Q: How does a small protein grip a surface where exposed strand edges and greasy side chains lie among lysines and arginines? That is the problem posed by this archaeal ACT domain-containing protein.

The target sequence is: MRVKMSFNLADEPGQLLRVLHPIAEFGGNIREISHLREEKRGNMLPVAVTFDVKDLDQLFKIRDAVEASGIKVASIEPLMEFHRKVVIMVGHVFATNIKDTIDRVLERGVRVKRLVARIKSAEEVSTVKFVLEADTSETLESTLKILKKVASEKNLFIAWS

The starting minibinder, 63 residues long, is: QTKRERNKQAVKDMLSGEYPADDPDYITLVYDPKSNTFYPVSASEVDDDDEYLTLEDFHFLDQ

Structure prediction before any mutation:
Amino acid sequence: MRVKMSFNLADEPGQLLRVLHPIAEFGGNIREISHLREEKRGNMLPVAVTFDVKDLDQLFKIRDAVEASGIKVASIEPLMEFHRKVVIMVGHVFATNIKDTIDRVLERGVRVKRLVARIKSAEEVSTVKFVLEADTSETLESTLKILKKVASEKNLFIAWS
Amino acid sequence: QTKRERNKQAVKDMLSGEYPADDPDYITLVYDPKSNTFYPVSASEVDDDDEYLTLEDFHFLDQ
Repeated sequence: MRVKMSFNLADEPGQLLRVLHPIAEFGGNIREISHLREEKRGNMLPVAVTFDVKDLDQLFKIRDAVEASGIKVASIEPLMEFHRKVVIMVGHVFATNIKDTIDRVLERGVRVKRLVARIKSAEEVSTVKFVLEADTSETLESTLKILKKVASEKNLFIAWS
Repeated sequence: QTKRERNKQAVKDMLSGEYPADDPDYITLVYDPKSNTFYPVSASEVDDDDEYLTLEDFHFLDQ
């Protein structure tokens, strides 16, 4: 998950390192650092650090470590991150019960952003595109495993991004 | 053409959004999750602005 953690730092040498060190030490993968100079008040400069963490437990350890160093965390803003995968199936996708295939996908907690089919009739070969979204890559990989199993069971060609 | 080559061509055609001129009988359907049904659209009405993938971006099962 990606978060934006904000601080008010003294505009002095080395102050940024006081927040970056505990973030990195506790496994935060730093992506961006922003200085908000237009919001500067006196000798205090608002700073935001965007970083990736595995879970909330790691995030709270990082927050606690930063605050233990003497710097108050002004805000924590979770950044919404959607993972997306495109899966295309070719074969008798409709004739082998496309509703079953869709239901098995939805059972994984994935969102079907878009499902497009190119079809002549339910009994002929069709091409179906799934545009899948999830909050985690693990959910998408789990869904892909199910679709590979469906393709094997129903004798469908499968391709994925 | 082999079956594998035809299947890869079908993937390529779906990604491009184009239909062969010599097979005008194909219909494009879009799924509506609210009603759990498919409805017909023209190929130009499928708007997926964030997905310009090509065949080179795709993985396949080994055969």

A: The starting design lays a helix across the target's sheet and pairs a strand with each edge. Every structure and binding effect here is a presumably sensible guess from structure prediction, not a measurement. Residues numbered up to 63 are the binder's, and all higher numbers belong to the target. Each candidate is built on the current lead and compared with it.

Q: What do Y26I, in a loop, and N36S, in the second strand, do?

A: The candidate ranks about level with the start. Y26 rests against the target's I119 and K120, whereas isoleucine only grazes R118 and I119. Serine gives up a faint contact with K99. These contacts seem dispensable here, and neither mutation is kept.

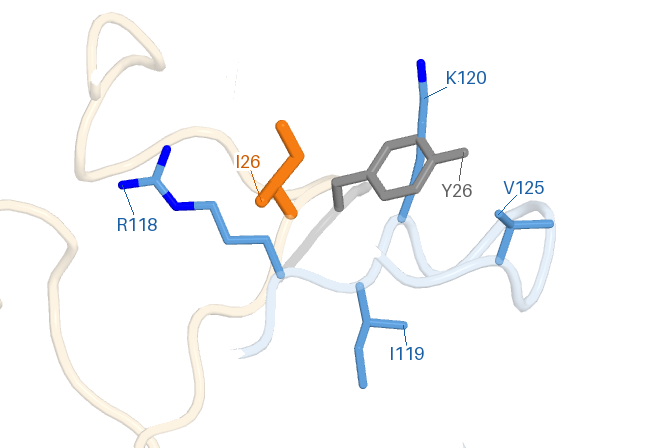
Y26I is shown with target R118, I119, K120 and V125, with the old side chain gray, the new one orange and target residues blue. These views use one predicted model apiece and draw its polar contacts as dashes; the discussion ignores those that don't recur across predictions.

Q: What about the loop mutations Y19E and E51A?

A: Predicted binding is essentially unchanged, so the start remains the current lead. Y19 lies against the target's R118, and glutamate merely brushes it, forming no salt bridge despite the opposite charge. Position 51 stays off the target with either residue.

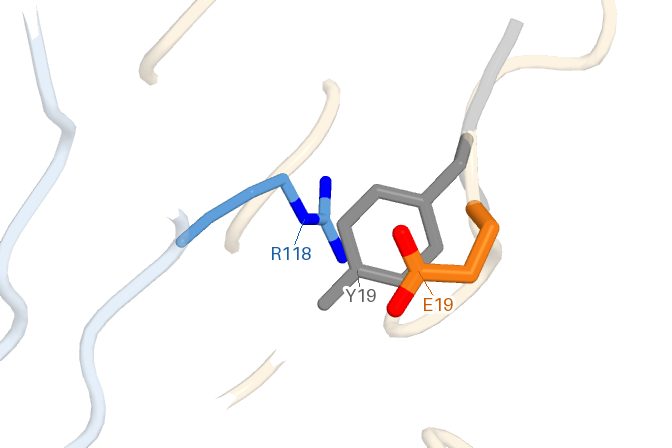
Y19E is shown beside target R118.

Q: And N36G with L61E, in the third strand?

A: By the score it is roughly a tie, and both are dropped. Glycine loses the light touch on K99. Glutamate trades leucine's nonpolar contact with the target's I158 for a backbone hydrogen bond to it, while staying against W160. The binder's tail also gains contacts, which may offset the loss.

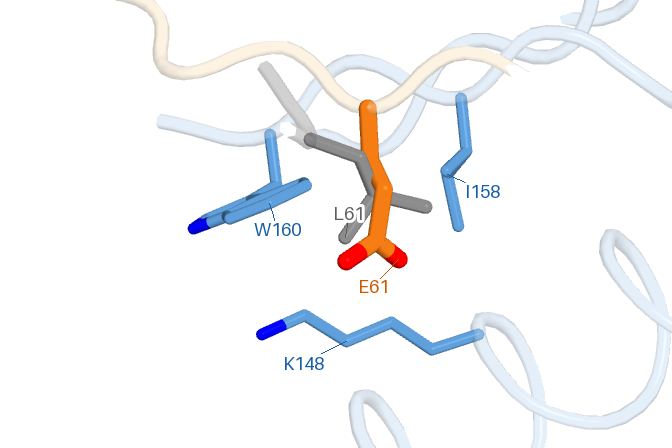
L61E is shown with target K148, I158 and W160.

Q: How does K8P, in the first helix, fare?

A: It ranks lower and is discarded. Both residues only skim the target's F157, but the binder's V11 loses its contact with A159. Proline lacks the amide hydrogen a helix needs, so it plausibly distorts this one, and new salt bridges elsewhere do not compensate.

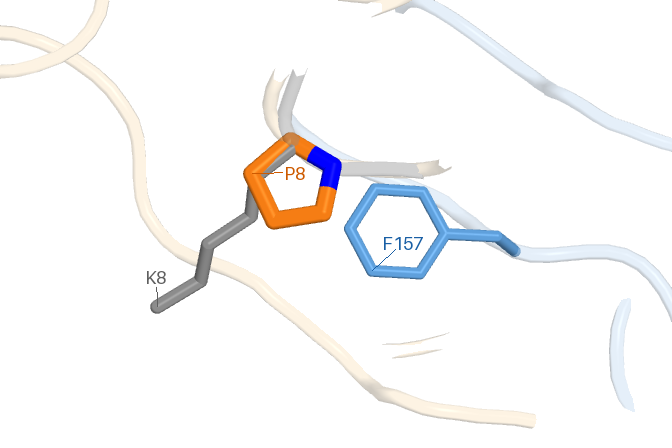
K8P is shown near target F157.

Q: What comes of E51D with F60W, in the third strand?

A: The ranking hardly moves, and neither is retained. Tryptophan covers the target's F157 and A159 just as phenylalanine does, so the larger ring finds no new partner. Position 51 still makes no lasting contact.

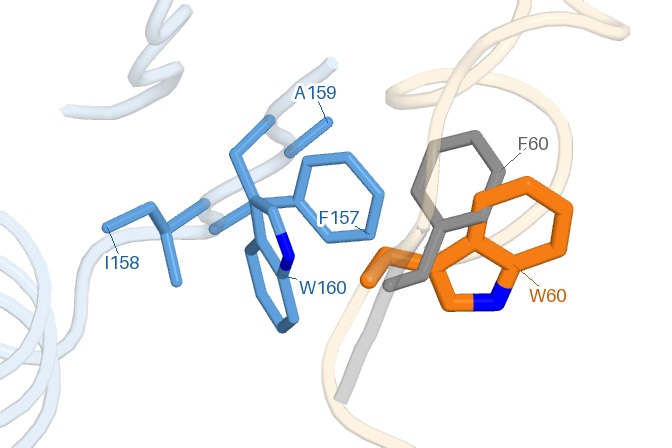
F60W is shown with target F157, I158, A159 and W160.

Q: What about A10R in the first helix with D50T in a loop?

A: This pair is predicted to strengthen binding and becomes the current lead. Arginine keeps alanine's contact with the target's V90, and its long side chain also reaches V125. D50 only brushes R84, whereas threonine hydrogen bonds to K129. The binder's E18 and Y26 gain hydrogen bonds too. Either mutation, or both, could be responsible.

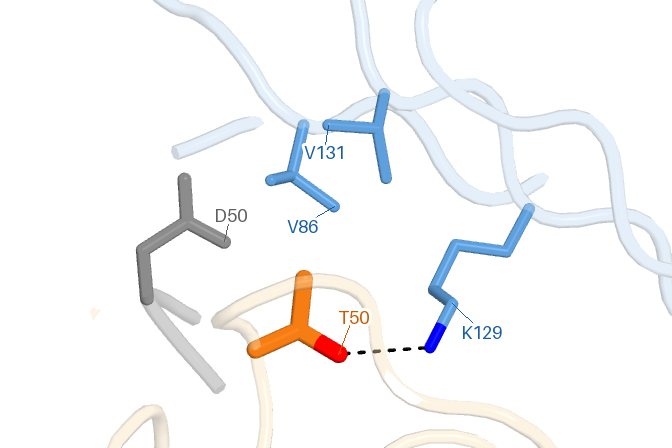
D50T is shown with target V86, K129 and V131, with the old binder overlaid on the new pose.

Q: What does F58Y do, in the loop before the third strand?

A: It is inferior by the score and is not kept. Phenylalanine touches the target's V86, I88, A159, W160 and S161, and tyrosine retains all but I88. Its hydroxyl may be poorly accommodated on this largely nonpolar patch.

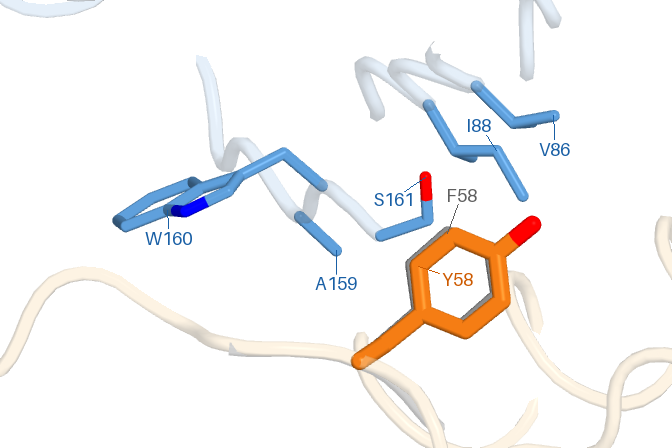
F58Y is shown with target V86, I88, A159, W160 and S161.

Q: And F58L, together with Q63N at the C-terminus?

A: That candidate ranks higher, and both mutations carry forward. Leucine keeps only the contacts with W160 and S161. Glutamine has no stable partner, but the shorter asparagine settles against the target's A151, S152 and N155 and hydrogen bonds to the backbone of L156. An anchored tail is a plausible reason, though neither mutation is tested alone. Evidently a design can do well without position 58 reaching I88.

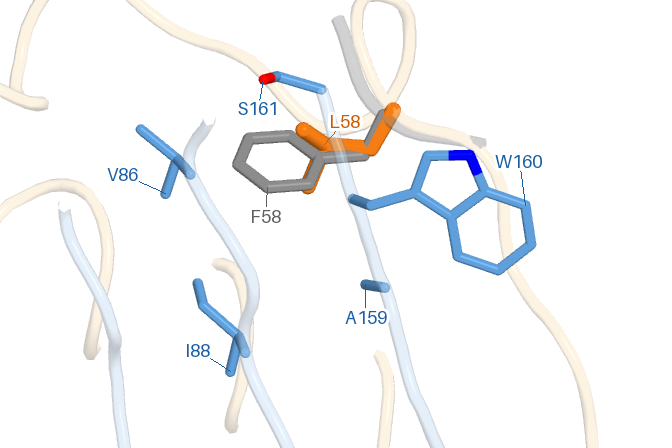
F58L is shown with target V86, I88, A159, W160 and S161.

Q: What happens with F38N in the second strand and Y52K in a loop?

A: They are predicted to weaken binding greatly, so the current lead stands. F38 sits in a hydrophobic patch formed by the target's F94, I98, I102 and L115, and the small, polar asparagine engages none of it. Position 52 is away from the target before and after, making the lost ring the likelier cause.

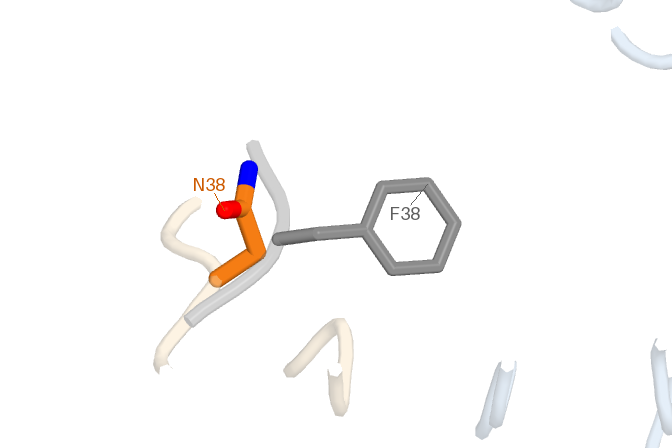
F38N is shown with the old binder overlaid on the new pose and no target residue near enough to draw.

Q: How about V30A in the first strand and L53I in a loop?

A: The result is about even by the score, and neither is adopted. Valine and alanine both lie at the fringe of the target's R114 and L115. Isoleucine preserves leucine's contact with V86, as suits an exchange between similar nonpolar side chains.

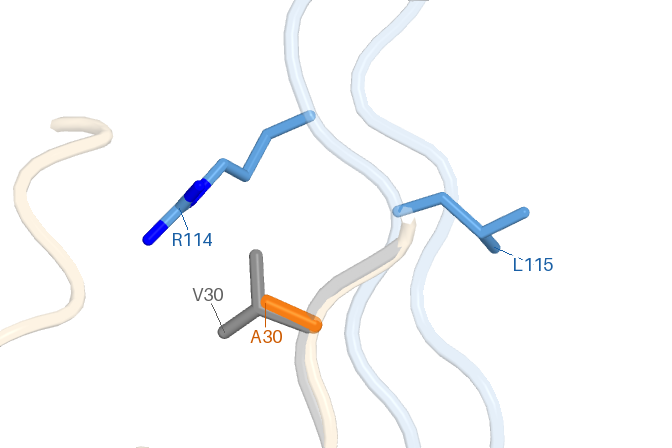
V30A is shown beside target R114 and L115.

Q: What do F38Q and N63R give?

A: The candidate ranks far lower and is set aside. Of the hydrophobic patch, glutamine only grazes I102. Arginine hydrogen bonds to the target's N155 but loses asparagine's snug fit and its bond to L156. Both sites suffer, so the blame cannot be divided, though a polar residue at 38 again accompanies a large drop.

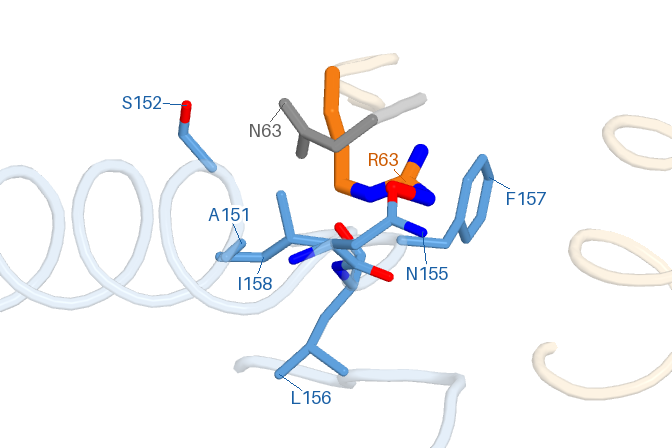
N63R is shown with target A151, S152, N155, L156, F157 and I158.

Q: What about Y31W, in the first strand?

A: It is superior by the score and becomes the current lead. Tryptophan keeps tyrosine's contacts with the target's I102 and L115, along with the backbone pairing to L115, and extends to L106 and V112. The gain belongs to this mutation alone, probably because the larger ring buries more nonpolar surface between the target's helix and strand.

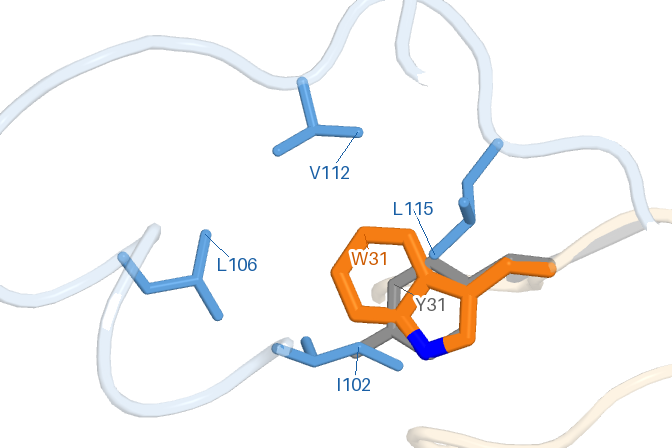
Y31W is shown with target I102, L106, V112 and L115.

Q: And M14Q in the first helix, with Y26T?

A: Binding is predicted to weaken, so both are dropped. Methionine spreads across the target's sheet. Glutamine adds a hydrogen bond to the backbone of V116 but no longer nestles against V116, A117 or V128. Threonine keeps R118 while losing tyrosine's contacts with I119 and K120 and its bond to V125. Reduced burial at either position could explain the result.

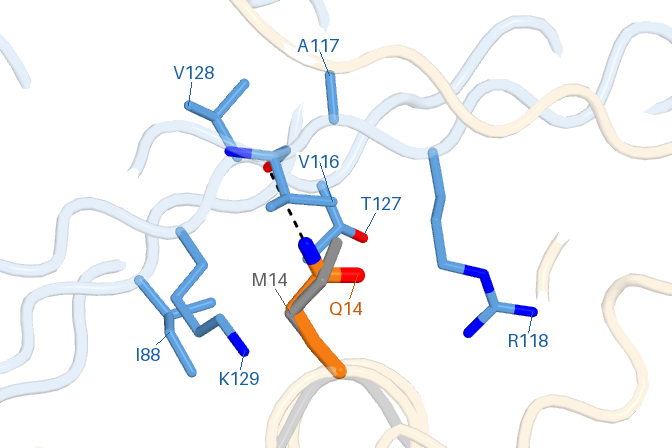
M14Q is shown with target I88, V116, A117, R118, T127, V128 and K129.

Q: How do F38L and N63T compare with the current lead?

A: They rank lower and are not carried forward. Leucine is hydrophobic but reaches only the target's F94, leaving I98, I102 and L115 uncovered. Threonine loses the hold that asparagine has on the target. Greasiness alone may be insufficient at 38, although the released tail could also account for the decline.

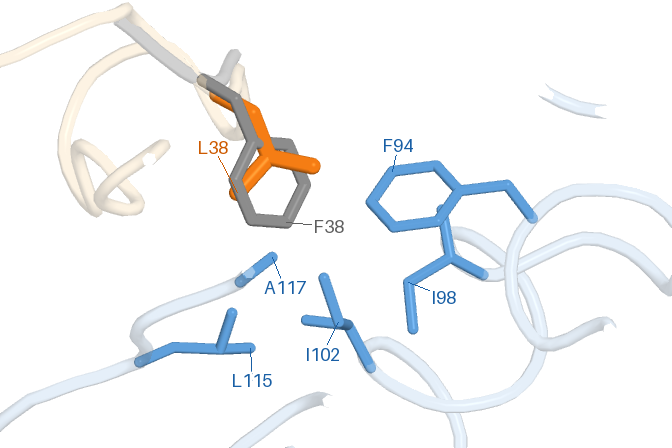
F38L is shown with target F94, I98, I102, L115 and A117.

Q: What about V30E with the loop mutation D49S?

A: By the score this candidate is inferior, and the current lead stays. Glutamate turns a marginal contact with the target's R114 into a salt bridge, while serine forfeits aspartate's salt bridge and backbone hydrogen bond with R84. The binder's D22 also loses its bridge to R118. The new charge pair apparently does not repay those losses.

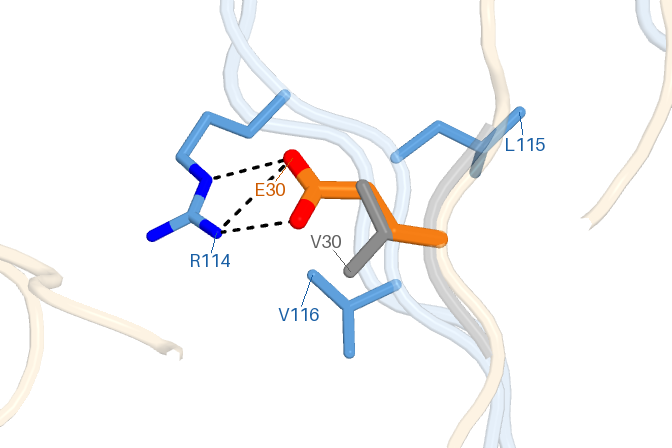
V30E is shown with target R114, L115 and V116.

Q: And L29F with V30Y, neighbors in the first strand?

A: The pair is predicted to weaken binding sharply and is rejected. Phenylalanine keeps leucine's backbone pairing with the target's A117 and its contact with I119, and tyrosine leans more firmly on V116 than valine does. Elsewhere, W31 loses L106 and salt bridges rearrange. The extra bulk may shift the strand, but the contacts do not explain so large a fall.

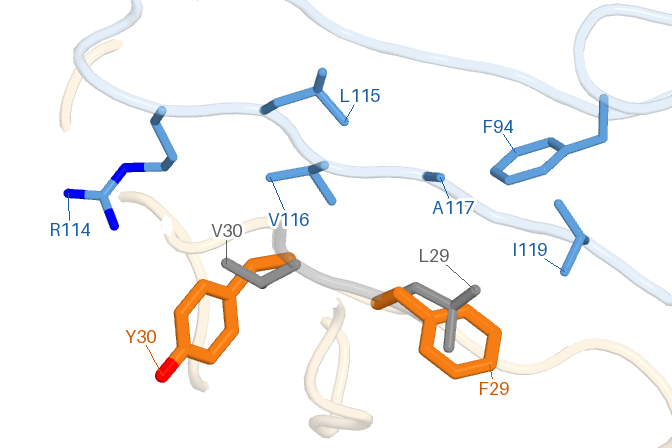
L29F and V30Y are shown with target F94, R114, L115, V116, A117 and I119.

Q: Which design comes out best overall?

A: The one carrying A10R, Y31W, D50T, F58L and Q63N. It ranks far higher than the start, and its interface is predicted with confidence.

Its sequence is: QTKRERNKQRVKDMLSGEYPADDPDYITLVWDPKSNTFYPVSASEVDDDTEYLTLEDLHFLDN

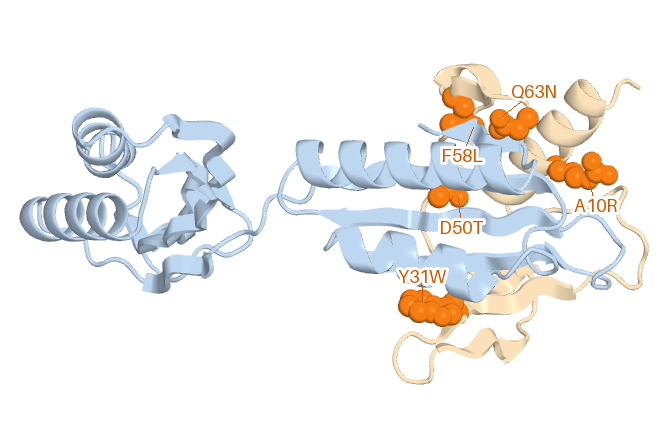
The final complex is shown with the target pale blue, the binder pale orange and side chains that differ from the start as orange spheres.

Q: What does this target want from a binder?

A: The predictions favor backbone pairing at both sheet edges, with binder residues 27, 29 and 31 along the target's I119, A117 and L115, and residues 59 and 61 along W160 and I158. They favor aromatic rings on the hydrophobic patch around I102, namely tryptophan at 31 and, on evidence from paired mutations, phenylalanine at 38. Nonpolar V11 and M14 cover the sheet face. Around the rim, the best design uses a long arginine at 10, aspartate at 49 facing R84, and small hydrogen-bonding residues, threonine at 50 and asparagine at 63, though none is tested alone.

The predictions disfavor proline in the first helix and tyrosine at 58. With less certainty about the individual mutations, they also argue against polar residues at 14 or 38, bulky rings at 29 and 30 together, and giving up an existing salt bridge for a new one.